Biochemist: The target is the immunity protein Imm1 from Saccharothrix, or possibly one domain of it: MTATEHPSLWGEQTGQVTVDVTAYATPEDLTRLLLAANPATGAGVGRAWLLRAGVEDDLPTLAVGMRGEVGALEWIDHAGGGRFVPVDGLNPDWAEYFLWGGIDQGMPPRAELPVQRVLEAVSEFVRTGRRPTSVDWVPETA

The starting binder is a nanobody: DVQLQESGGGLVQAGGSLRLSCAASGSTLGIIRMGWWRQAPGKEREFVARIFDSGHIKLADSVKGRFTISIDSAENTLALQMNRLKPEDTAVYYCFAVSLSLYWGQGTQVTVSS

Where does it sit?

Structural biologist: On target strands carrying L50, R52, R83, I103 and D104, and loops carrying G15 to T18, D57, H78, W94 and Q105. Numbering is sequential along each chain, without an antibody scheme. All structures and binding effects here are computed, not measured.

Biochemist: The first mutant has D to G at position 53, in CDR2, and L to F at 102, in CDR3. D53 salt-bridges target R83, while L102 packs against target I103 and makes a backbone hydrogen bond with G15. Does this hurt binding?

Structural biologist: Yes, it is predicted to, and no reliable pose emerges. The lost charge pair or the bulkier ring could be responsible.

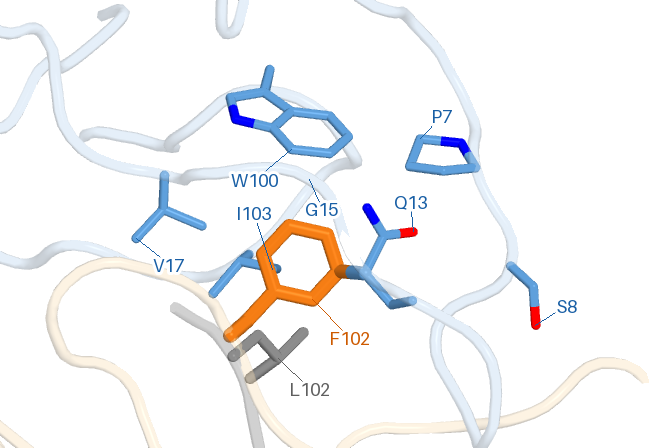
L to F at position 102 near target G15, V17 and I103, with the old side chain gray, the new one orange and target residues blue. These views use one predicted model apiece and draw its polar contacts as dashes; the text counts only contacts that most of the models share.

Biochemist: CDR2's H56 rests against target W94. What do H to W at position 56 and L to G at 102 do to binding?

Structural biologist: They weaken predicted binding greatly, leaving the pose uncertain. Glycine has no side chain to cover target I103, and tryptophan may crowd W94.

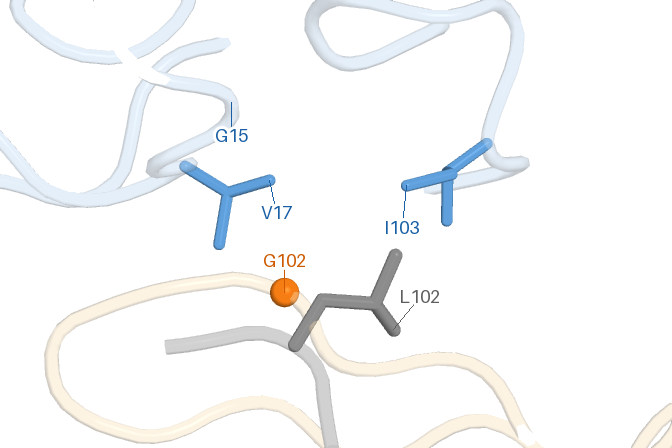
L to G at position 102, with target G15, V17 and I103.

Biochemist: Take G to M at position 30, H to M at 56 and S to H at 101. CDR1's G30 grazes target D57 and H78, H56 meets W94, and CDR3's S101 brushes G15 to V17. Predict which way affinity shifts.

Structural biologist: Sharply downward, in the prediction. With three substitutions and no trustworthy pose, I can't single out a cause.

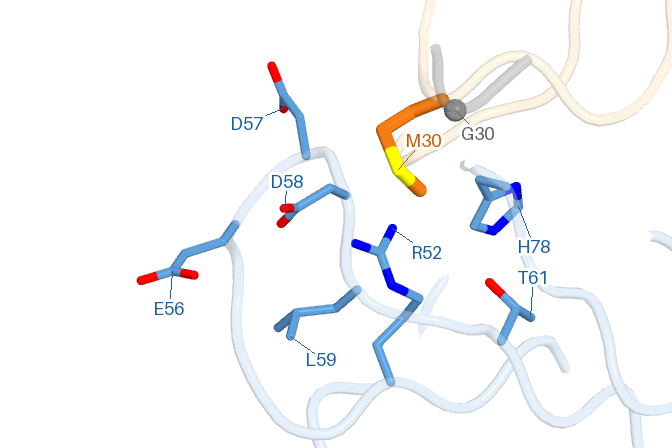
G to M at position 30, with target R52, D57, D58 and H78.

Biochemist: Next come S to Y at position 27, G to L at 30 and V to F at 98. CDR1's S27 hydrogen-bonds to target D57, G30 lies nearby, and CDR3's V98 skims V17 and L50. Do they hurt binding?

Structural biologist: Yes, predicted binding suffers and the placement is doubtful. All three add bulk, so crowding is plausible.

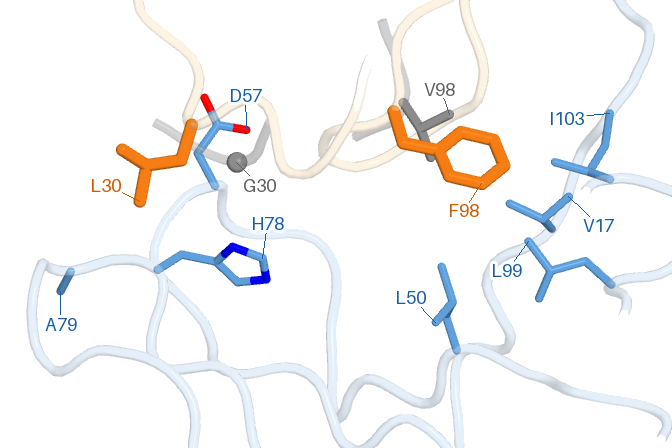
V to F at position 98 and G to L at 30, with target V17, L50, D57 and H78.

Biochemist: What does S to Y at position 101 do, given serine's faint contact with target G15 to V17?

Structural biologist: Nothing notable; predicted binding holds steady. Tyrosine lies against target T14, G15 and Q16, and binder L100 reaches T18, but binder I32 leaves I76. Gains and losses may cancel, so the starting design stays.

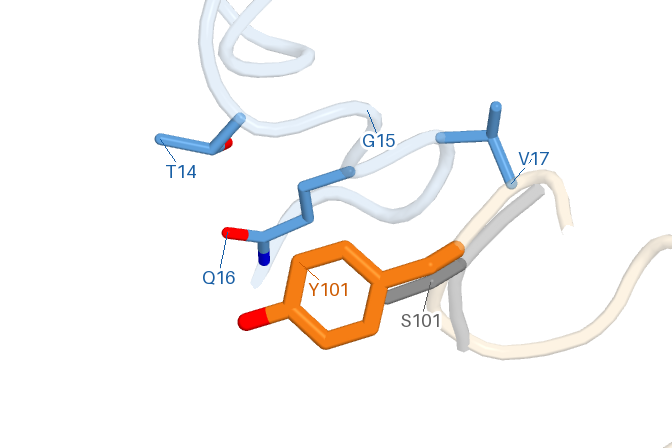
S to Y at position 101, with target T14 to V17.

Biochemist: Now R to L at position 33 and S to G at 54. CDR1's R33 hydrogen-bonds to target Q105 and the D104 backbone; CDR2's S54 grazes R83 and E140. Which way does affinity move?

Structural biologist: Upward; it likely rises, making this the best design so far. Neither new residue touches much, but binder R50 gains a hydrogen bond to the D104 backbone, K58 packs against D104, and F52 against Q105. Removing arginine may let these neighbours settle, though glycine could contribute too.

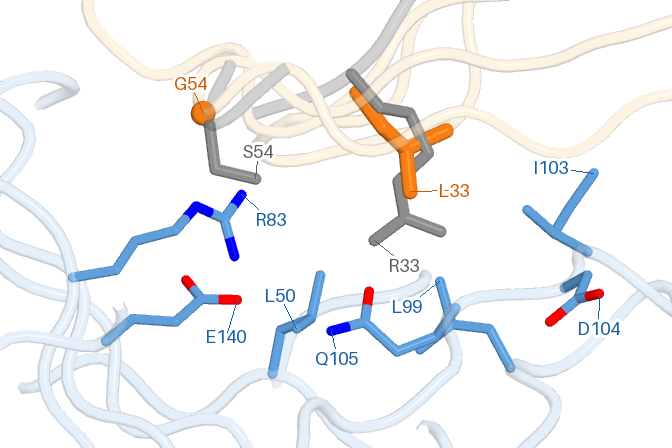
R to L at position 33 and S to G at 54, with target R83 and I103 to Q105.

Biochemist: In that design, S101 brushes target Q16 and V17. Does S to Y at position 101 hurt binding here?

Structural biologist: No, predicted binding is essentially unchanged, and serine stays. Tyrosine meets target G15 and Q16, and binder R45 reaches target W10, apparently to little benefit.

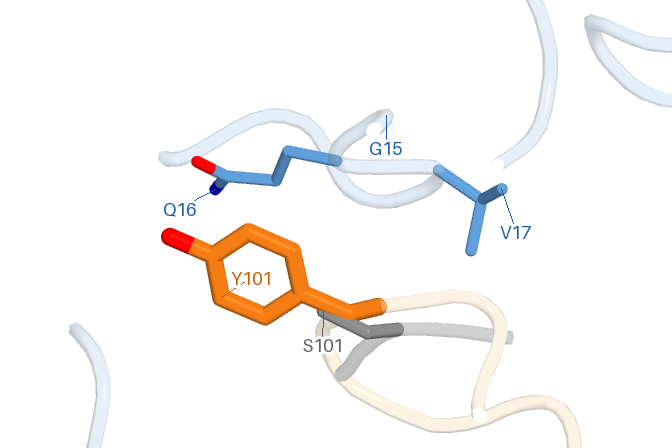
S to Y at position 101, with target G15, Q16 and V17.

Biochemist: Binder V98 now packs against target L99. What does V to D at position 98 do?

Structural biologist: It severely weakens predicted binding, with no dependable pose. A carboxylate probably gives up water here without finding a partner among the target's hydrophobic side chains.

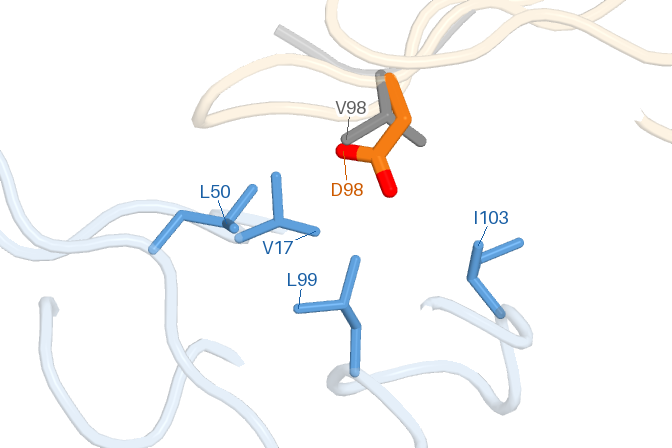
V to D at position 98, laid onto the earlier design's pose, with target V17, L50, L99 and I103.

Biochemist: Consider L to Y at position 29, D to Q at 53 and L to G at 102. CDR1's L29 leans on target D58 and H78, D53 pairs with R83, and L102 covers I103. Where does affinity go?

Structural biologist: Likely far down, and the pose is unresolved. Three contacts are disturbed at once, though both mutants with glycine at 102 fare very poorly, suggesting leucine matters.

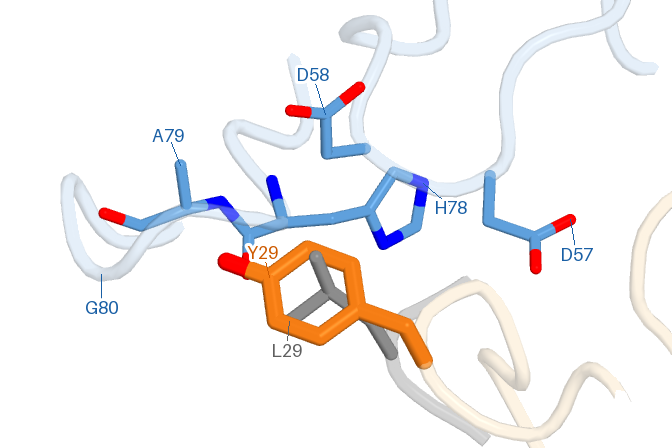
L to Y at position 29, with target D57, D58 and H78.

Biochemist: Does S to D at position 101, just within reach of target Q16 and V17, hurt binding?

Structural biologist: No, the prediction is about the same, so serine remains. Aspartate only skirts target G15 to T18, and its charge probably stays in water.

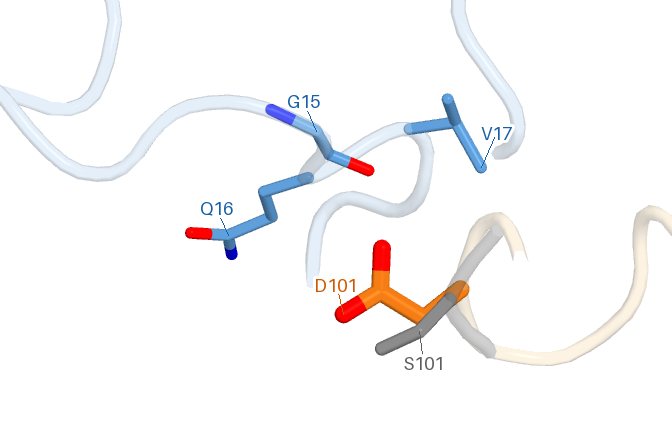
S to D at position 101, with target G15, Q16 and V17.

Biochemist: CDR2's K58 salt-bridges target E96 and D104. What does K to Y at position 58 do?

Structural biologist: It weakens predicted binding. Tyrosine still packs against D104, and binder I32 picks up target T61, but both bridges vanish. This acidic patch seems to need a positive partner.

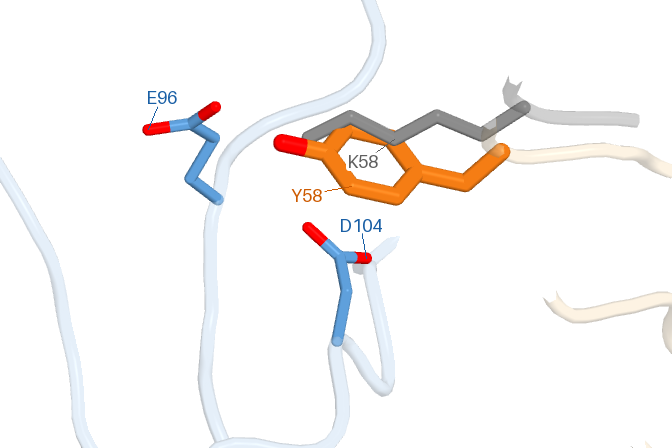
K to Y at position 58, with target E96 and D104.

Biochemist: Now G to S at position 30, D to S at 53 and S to Y at 101. G30's backbone hydrogen-bonds to target R52, D53 pairs with R83, and S101 grazes Q16 and V17. Predict the shift in affinity.

Structural biologist: It likely rises, and this becomes the best design so far. S30 hydrogen-bonds to target D57 through side chain and backbone and touches H78, while binder L29 adds a backbone bond to D57. S53 hydrogen-bonds to R83, and Y101 meets Q16. Binder I32 loses target L50, and binder R50 its D104 salt bridge. Anchoring CDR1 may outweigh those losses, but no mutant isolates that.

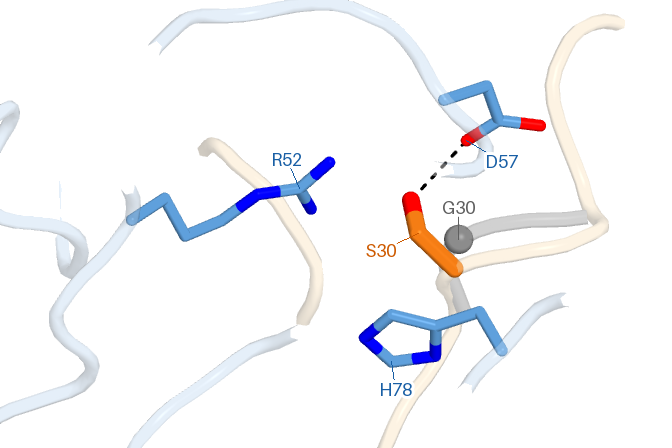
G to S at position 30, with target R52, D57 and H78.

Biochemist: L29 and S30 now both hydrogen-bond to target D57 and pack against H78. Do L to S at position 29 and S to H at 30 hurt binding?

Structural biologist: Yes, predicted binding declines. S29 makes no lasting contact, and H30 touches D57 and H78 without hydrogen bonds. Binder I32 regains target L50, which apparently cannot offset the looser loop.

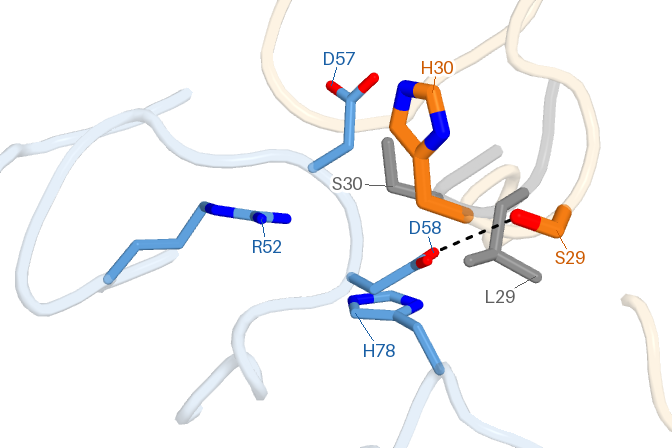
L to S at position 29 and S to H at 30, with target R52, D57, D58 and H78.

Biochemist: With K58 bridging target E96 and D104, and Y101 against Q16, what do K to N at position 58 and Y to D at 101 do?

Structural biologist: They weaken predicted binding greatly. N58 holds no steady contact, D101 hardly reaches the target, and binder L100 loses T18, although binder R50 recovers its D104 bridge. Since aspartate at 101 was tolerated earlier, I suspect mainly the missing lysine.

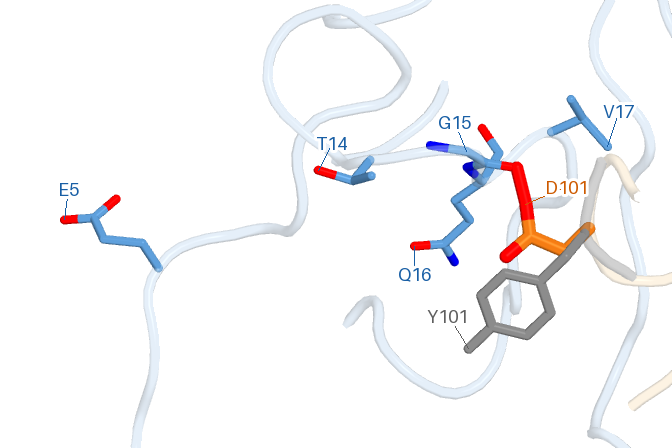
Y to D at position 101, with target T14 to V17.

Biochemist: Binder L33 now packs against target Q105. Which way does L to Q at position 33 shift affinity?

Structural biologist: Strongly upward, by prediction, so it is kept. Glutamine hydrogen-bonds to Q105 and the D104 backbone. Binder I32 gains target L50 and T61, and binder R50 trades its backbone bond to D104 for a salt bridge, while binder F52 and F96 lose some packing. Glutamine may supply arginine's hydrogen bonds without its length or its charge near R50.

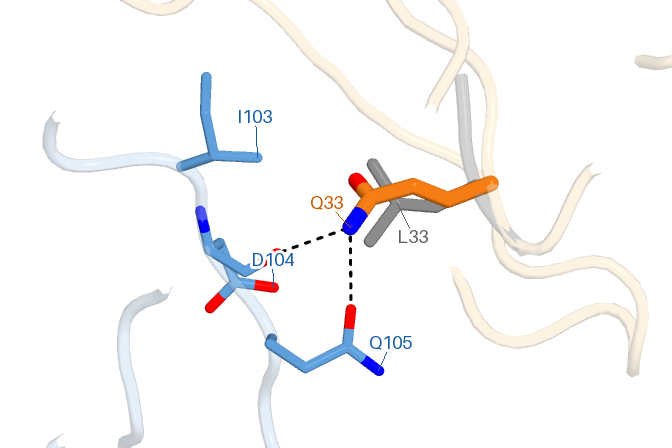
L to Q at position 33, with target I103, D104 and Q105.

Biochemist: Which design is best overall?

Structural biologist: That last mutant, carrying S30, Q33, S53, G54 and Y101. It has a confidently modelled interface and is predicted to bind far better than the start: DVQLQESGGGLVQAGGSLRLSCAASGSTLSIIQMGWWRQAPGKEREFVARIFSGGHIKLADSVKGRFTISIDSAENTLALQMNRLKPEDTAVYYCFAVSLYLYWGQGTQVTVSS

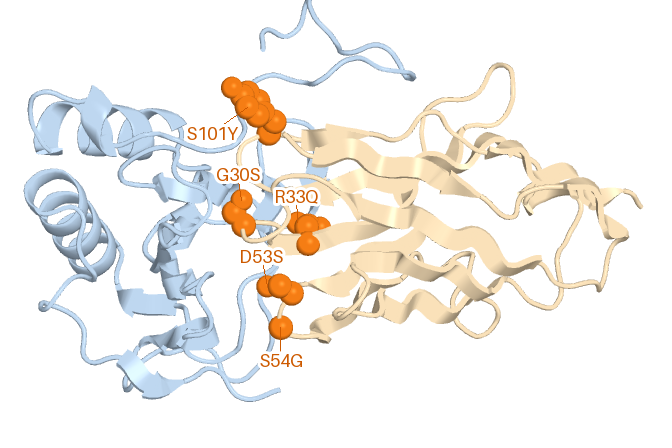
The final complex, with the target pale blue, the binder pale orange and side chains that differ from the start as orange spheres.

Biochemist: So what does this target want from a binder?

Structural biologist: The predictions favor a neutral hydrogen-bonding side chain at binder position 33, facing target D104 and Q105, and a positive one at 58, for E96 and D104. They favor a hydrophobic residue such as valine at 98, while position 101 tolerates serine, tyrosine or aspartate.

Other preferences rest on combined substitutions and are less certain: leucine at 29 and a small hydroxyl at 30 for target D57 and H78, a small polar residue at 53 for R83, and leucine at 102 for I103. Binder I32, R50, F52, H56 and L100 also carry the modelled interface, though only H56 is varied.

The predictions argue against putting aspartate at 98 or removing the charge at 58 and, more tentatively, against bulk at 30 or glycine at 102.